Researcher: The target is an HPt domain-containing protein from Rhodoblastus: MSLAHDEQNRSAPSCPIDLVHLSRQTMGDRALEHEVLALFERQASHIGGKLTTLETGADHVVRADLAHKLKGSARAVGAFAVAKAAENYEHSARAGLMRAMDSRQLQEALAEALGALRELNG

The starting binder is a nanobody, numbered sequentially along its chain: QVQLVESGGGLVQAGGSLRLSCTASGYTFSSYSMAWYRQAPGKERELVAAITSRRYTNYADSVKGRFTISRDNTKNTVSLQMDSLKPEDTAVYYCNAFKWNSSTRTATEFWGQGTQVTVSS

In silico complex, binder last:
């Protein structure tokens, strides 16, 4: 009995990249939008990968500085969930309190934003 | 050859509702991001609502909670349900379809001709 899935009654979720914010920042210039998104994709992938490699026992200052950079880049393109998760991660890392929950929340936000970027960039 | 045709505009009193519809022809609708833009007299055109091919949405702050974008890929239609309309929503509303091809770094973008929405006080 495979009564598998039920996707019909779901509300439409917010895009992990705020397209209205992006449109305002670029004045609606489609080429500029995609250049900015491509830059963010490279930076987010790089930082996300480094943070995974540094998972535990790593220099908390290095983690905090990487999260700080990611936070700024994410705000610029409208990836506000990534920005918030990076902010929380930065605060925990600077306090020397690296928690699995903060890492998980950041990686989930990154995965959603990078997935949306692949769709938008074709 | 490729066309977006809007409908559903008109005159409505403040507090009222309208539903805009945009039907696409001549291309594969399901792979495009769809959007509604608006332009009021003397203002720049602004993005009001967008819906991606996977049905993720974003709204301008000025319309959040009042407007809802949706798409029907079997009918090649994107819709904008506009509730609690205000005089400030008066504008020409344009349907837009967009897809970026990152391997060629080119964009494919189509615009409708626009439909007038007028909200009287």
């Amino acid at each position: 009995m495979s009564l598998a899935h039920d996707e019909q009654n779901r509300s439409a979720p917010s895009c992990p990249i705020d397209l209205v914010h992006l449109s305002r920042q670029t004045m609606g210039d489609r080429a500029l939008e995609h250049e900015v998104l491509a830059l963010f994709e490279r930076q987010a992938s790089h930082i996300g990968g480094k943070l995974t490699t540094l998972e535990t026992g790593a220099d908390h200052v290095v983690r905090a500085d990487l999260a700080h950079k990611l936070k700024g880049s994410a705000r610029a393109v409208g990836a506000f969930a990534v920005a918030k998760a990076a902010e929380n991660y930065e605060h925990s890392a600077r306090a020397g309190l690296m928690r699995a929950m903060d890492s998980r929340q950041l990686q989930e936000a990154l995965a959603e934003a990078l997935g949306a970027l692949r769709e938008l960039n074709g | 050859q490729v066309q977006l045709v809007e409908s559903g505009g008109g005159l409505v009193q403040a507090g009222g509702s309208l539903r805009l519809s945009c039907t696409a022809s001549g291309y594969t609708f399901s792979s495009y991001s769809m959007a509604w833009y608006r332009q009021a007299p003397g203002k720049e055109r602004e993005l009001v609502a967008a819906i991606t091919s996977r049905r993720y949405t974003n709204y301008a702050d000025s319309v959040k909670g009042r407007f809802t974008i949706s798409r029907d890929n079997t009918k090649n239609t994107v819709s904008l349900q506009m509730d609690s309309l205000k005089p400030e929503d008066t504008a020409v509303y344009y349907c837009n379809a967009f897809k970026w091809n990152s391997s060629t770094r080119t964009a494919t973008e189509f615009w409708g001709q626009g439909t007038q929405v007028t909200v009287s006080s």

Where do they meet?

Modeller: The nanobody's CDR2 lies along the target's A12–D18 loop and reaches target E119, while framework L47 covers target L19, V20 and S23. CDR3 faces target R30, H34 and N121. Every structure and verdict here comes from computation, with no affinity measured.

Researcher: Each variant is compared with the best design so far, the parent. What does N58L+S102K do?

Modeller: It is predicted to be severely damaging. In CDR2, N58 hydrogen-bonds to the backbone of target C15 and L19; in CDR3, S102 bonds to that of target N121. Leucine has no polar side chain and lysine is much longer than serine, so either swap could explain why no reliable complex emerges.

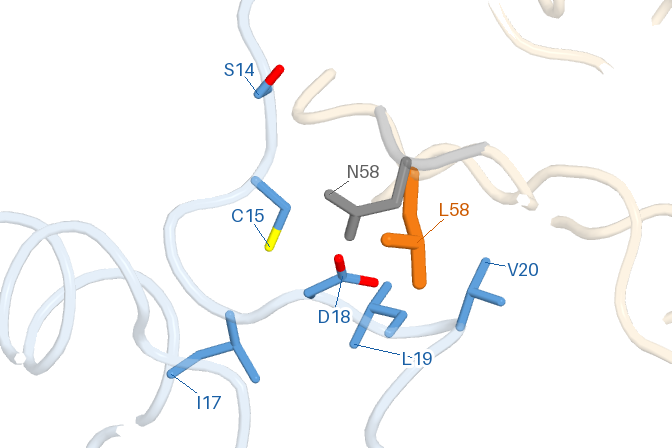
N58L, laid onto the parent's pose near target C15, D18 and L19, with the old side chain gray, the new one orange and target residues blue. The close-ups each come from a single predicted structure, whose polar contacts are dashed; some don't hold up in repeat predictions, and the text doesn't count them.

Researcher: And Y56V+N58S?

Modeller: This too is predicted to be very damaging, leaving the binding mode uncertain. CDR2's Y56 rests against target P13, C15 and P16. Valine offers less surface, and serine may be too short for N58's bonds, but the effects cannot be separated.

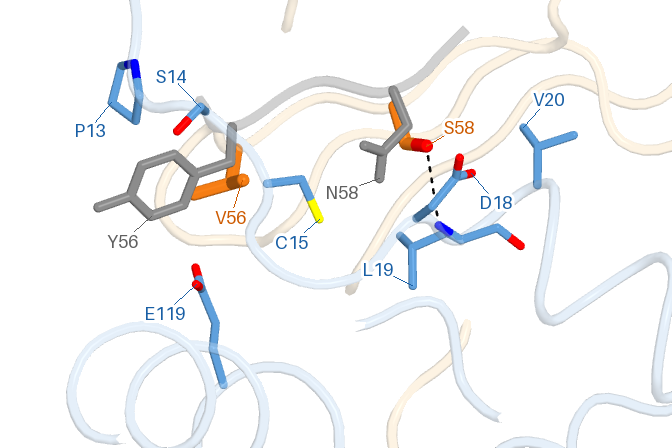
Y56V+N58S near target P13, C15, D18 and L19.

Researcher: What about E109N in CDR3?

Modeller: On its own, it is predicted to be highly damaging. E109 forms a salt bridge with target R30. Neutral asparagine still touches the arginine, but the bridge disappears, as does framework Y37's hydrogen bond to it. The negative charge probably holds R30 in place for its other partners.

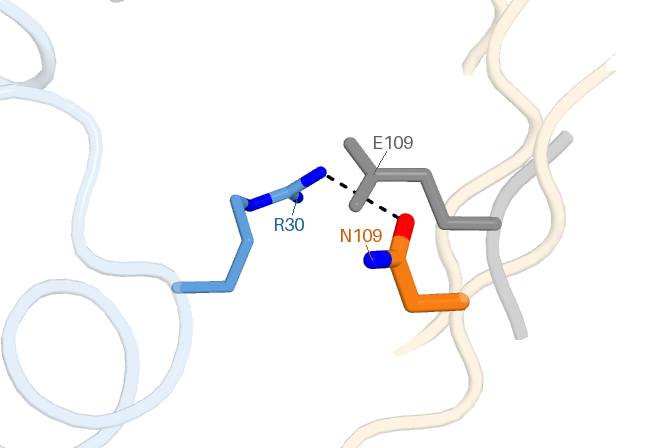
E109N beside target R30.

Researcher: How does Y56L+T106S fare?

Modeller: The pair is predicted to be advantageous and becomes the parent. Leucine keeps nonpolar contact with target P13 and C15 while giving up P16, and the binder's T57 gains a hydrogen bond to P13's backbone. Neither residue at CDR3 position 106 touches the target steadily. A closer CDR2 fit is plausible, though neither swap is isolated.

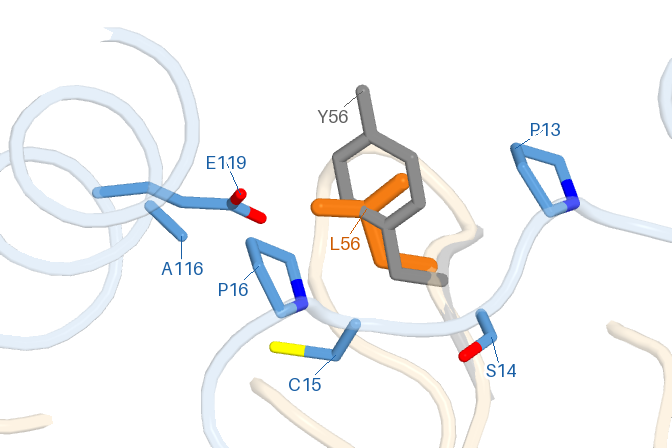
Y56L near target P13, C15 and P16.

Researcher: What happens with F98E+W100N in CDR3?

Modeller: The combination is predicted to be badly damaging, and no convincing pose forms. F98 lies against target R30, while W100 covers target A31, H34 and N121 and hydrogen-bonds to the last. Glutamate might seem to suit an arginine, but removing both rings probably costs too much contact surface.

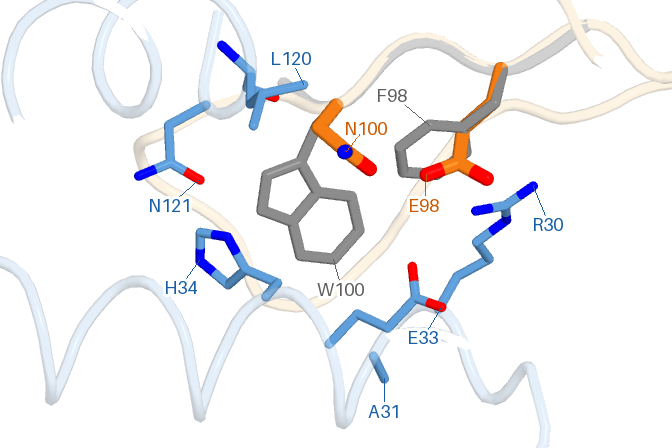
F98E+W100N, laid onto the parent's pose near target R30, H34 and N121.

Researcher: And N58L+W100F?

Modeller: That is predicted to be strongly damaging, again without a dependable pose. Phenylalanine stays aromatic but lacks tryptophan's hydrogen-bond donor, and leucine cannot make N58's bonds to the target backbone. Since N58L appears in an earlier unfavorable pair, this says little about phenylalanine itself.

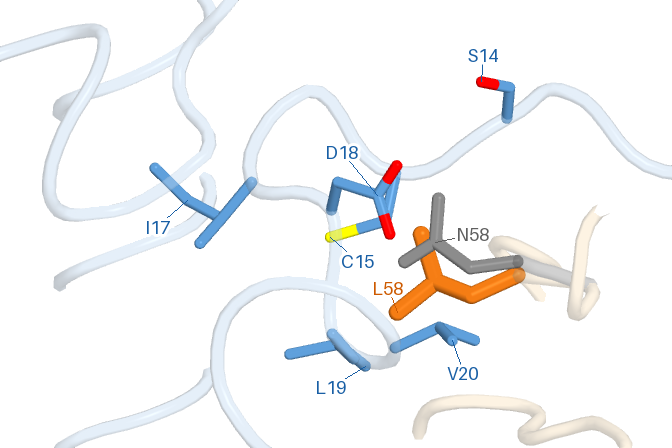
N58L, laid onto the parent's pose near target C15, D18 and L19.

Researcher: What does R54H do in CDR2?

Modeller: It is predicted to be tolerated, about level with the parent, which stays. Histidine still leans on target E119, but the hydrogen bonds to E119 from the binder's T52, S53 and position 54 backbone vanish. The contacts don't explain why that costs so little.

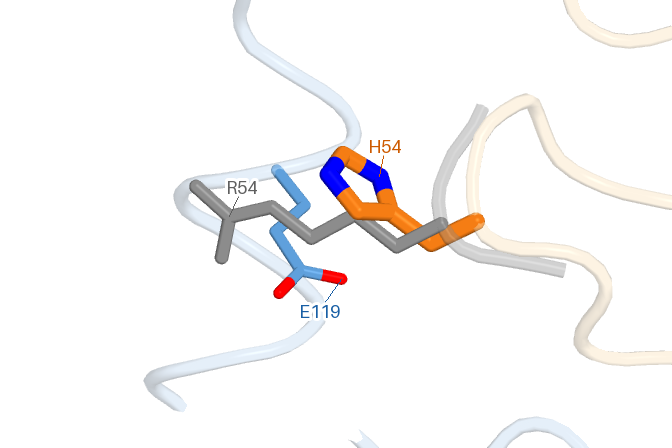
R54H beside target E119.

Researcher: How about N96R+S102D in CDR3?

Modeller: Together they are predicted to be very damaging, with no trustworthy complex. N96 hydrogen-bonds to target R30, so arginine would bring positive charges together. Aspartate, meanwhile, cannot donate a hydrogen bond as serine can, which may matter at the backbone of target N121.

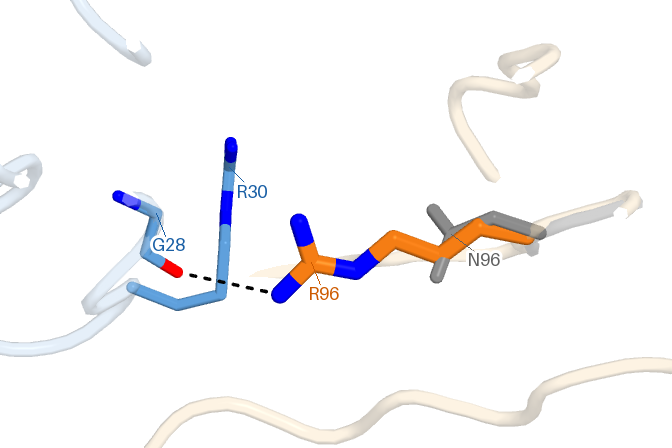
N96R near target G28 and R30.

Researcher: And N101R+S102N in the same loop?

Modeller: This variant is predicted to be advantageous, so both swaps carry forward. N101 has no steady contact, whereas arginine grazes target H34 and N121. N102 trades serine's bond to target N121 for bonds to target H34 and E41. The binder's W100 also gains contacts with target L19 and R30, while CDR2 gains some and loses others. The amide's reach may help, but the credit belongs to the pair.

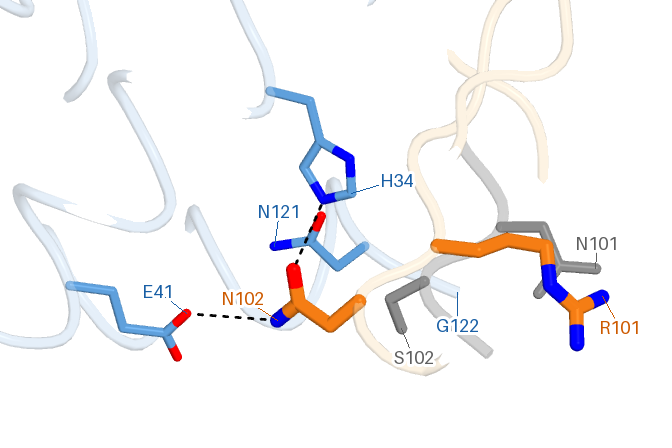
N101R+S102N near target H34, E41 and N121.

Researcher: What follows from R101S+R105L, also in CDR3?

Modeller: It is predicted to be heavily damaging. Leucine removes a like-charge encounter between R105 and target R42, yet neither new residue makes steady contact. The pose shifts, separating the binder's L47 from target L19 and breaking hydrogen bonds from T52 and S53 to target E119. The arginines' sparse contacts don't explain that movement.

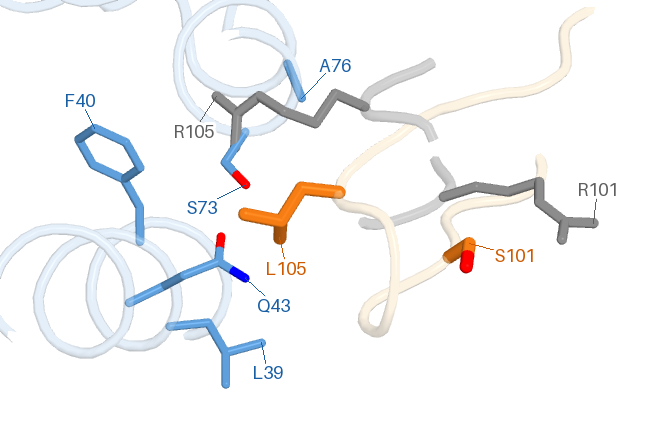
R101S+R105L, with the old binder laid onto the new pose near target L39, F40 and Q43.

Researcher: What about N58R+F98L?

Modeller: These swaps are predicted to be severely damaging, and the binder finds no clear placement. Arginine is probably too long to reproduce N58's bonds to target C15 and L19, while leucine removes the flat ring beside target R30. Either could contribute.

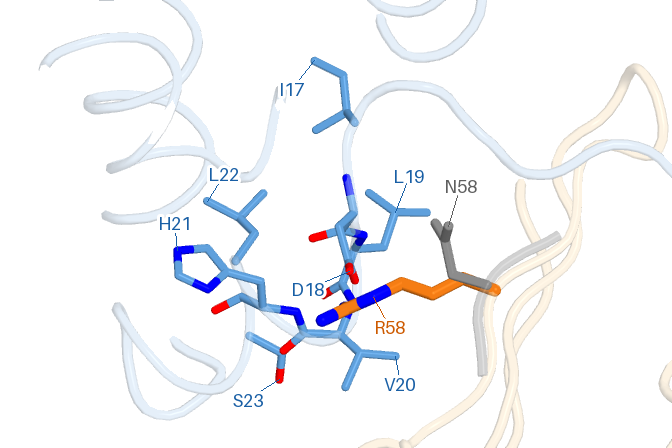
N58R, laid onto the parent's pose near target D18, L19 and V20.

Researcher: And W100Y?

Modeller: The single swap is predicted to be advantageous and joins the parent. Tyrosine gives up tryptophan's contacts with target L19 and R30 but keeps those with E33, H34, L37, L120 and N121. It adds a hydrogen bond to target E33 and extends its backbone pairing from target L120 to G122. Nearby, the binder's K99, R105 and S106 gain contacts, although N102 loses target E41 and N121. A ring with a polar tip appears to suit this partly nonpolar, partly acidic patch.

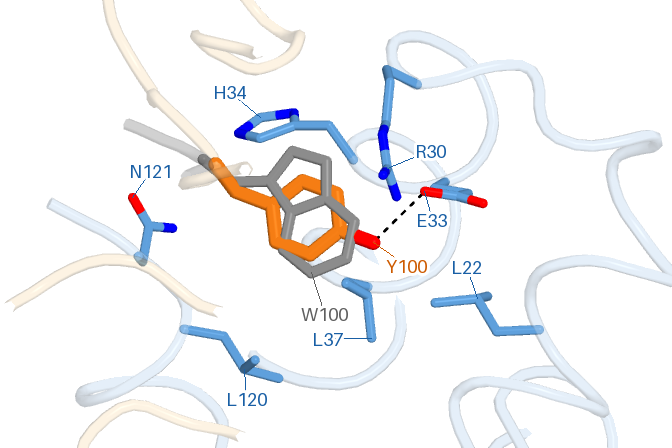
W100Y among target E33, H34, L37, L120 and N121.

Researcher: How does S33Y+T52K do?

Modeller: It is predicted to be highly damaging. In CDR1, S33 only brushes target L120, whereas tyrosine contacts both L19 and L120. In CDR2, lysine bonds to target E119's backbone but loses threonine's contact with target C15. The binder's R55 gains a salt bridge with target E112, yet A50 leaves target L19, and the S53 and R54 backbones release E119. The added bulk seems to displace CDR2, so new contacts need not mean a better fit.

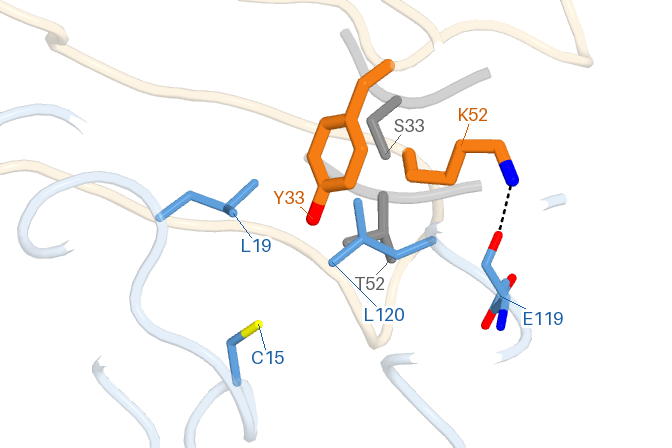
S33Y+T52K near target C15, L19, E119 and L120.

Researcher: What of R55S+R101S?

Modeller: The pair is predicted to be strongly damaging. Both arginines, in CDR2 and CDR3, touch the target only lightly, and the serines touch less. Elsewhere, the binder's Y37 loses target R30, T52 loses C15, and S53 loses its backbone bond to E119. The local contacts don't account for this. R101S recurs from another unfavorable pair, but is never isolated.

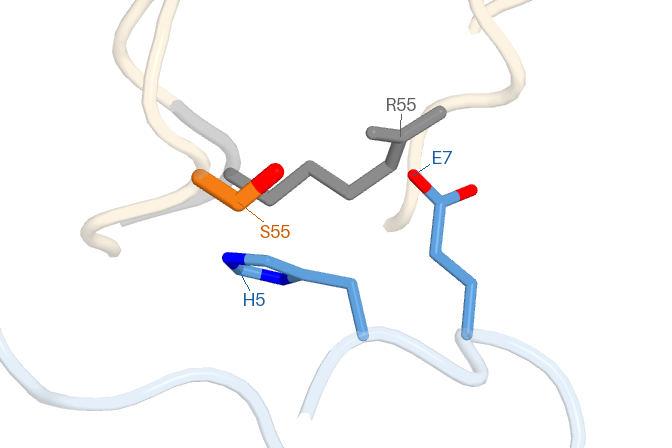
R55S near target H5 and E7.

Researcher: And L56E+K99R?

Modeller: This variant is predicted to be very damaging. Glutamate keeps target C15 but loses P13, and in CDR3 arginine loses lysine's contacts with target N121 and G122. Hydrogen bonds from CDR2 to target E119 also break. An acid may suit this nonpolar spot near E119 poorly, though K99R could matter as much.

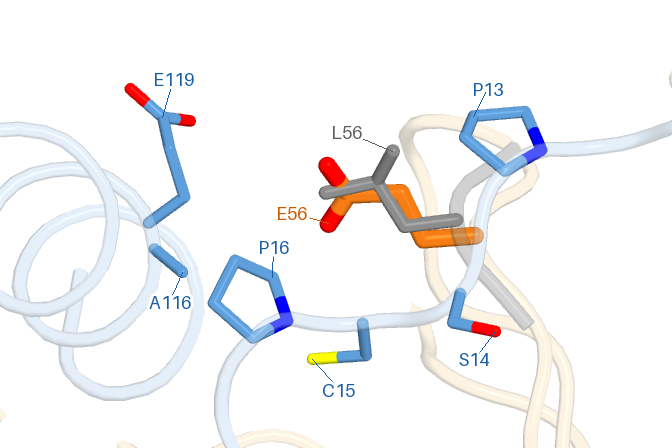
L56E near target P13, C15 and E119.

Researcher: What does N58F do?

Modeller: Even alone, it is predicted to be severely damaging, with no credible pose. N58 sits against target C15 and D18 and bonds to the backbone of C15 and L19. A bulky ring cannot supply those bonds. Together with the paired leucine, serine and arginine swaps, this suggests that both the amide and its length matter.

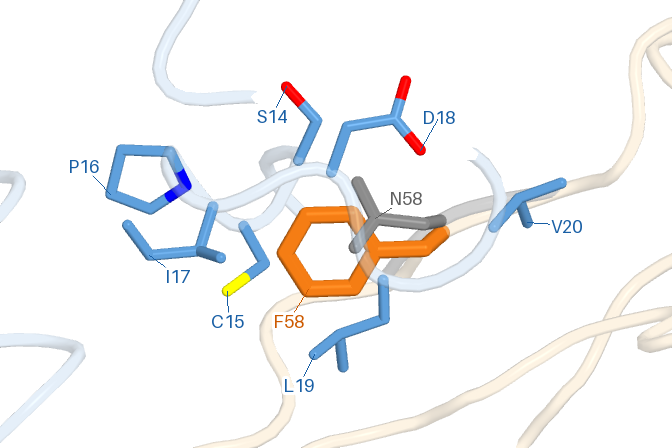
N58F, laid onto the parent's pose near target C15, D18 and L19.

Researcher: Which design comes out best?

Modeller: The one carrying Y56L+W100Y+N101R+S102N+T106S, which is predicted to be far better than the start and has a confidently modelled interface: QVQLVESGGGLVQAGGSLRLSCTASGYTFSSYSMAWYRQAPGKERELVAAITSRRLTNYADSVKGRFTISRDNTKNTVSLQMDSLKPEDTAVYYCNAFKYRNSTRSATEFWGQGTQVTVSS

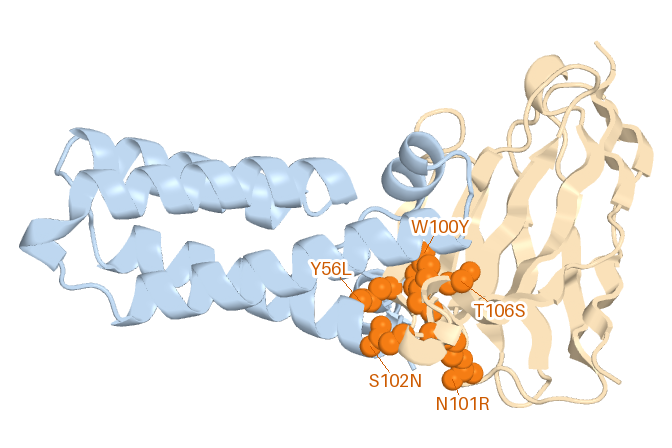
The whole final complex, with the target pale blue, the binder pale orange and side chains that differ from the start as orange spheres.

Researcher: So what does this target want from a binder?

Modeller: The predictions favor an acid at 109 facing target R30, supported by Y37, N96 and the ring of F98. They favor asparagine at 58 for the target backbone at C15 and L19, and tyrosine at 100 against target E33, H34 and the chain's end.

With less certainty, they favor leucine at 56 beside target P13 and C15, compact residues at 33 and 52, and R101 with N102 near target H34. L47 and A50 provide nonpolar cover for target L19, while position 54 accepts histidine.

The clearest things to avoid are neutralizing 109 and replacing N58. Paired swaps also argue against stripping CDR3's rings, placing a positive charge beside target R30, or assuming that lightly touching arginines are dispensable.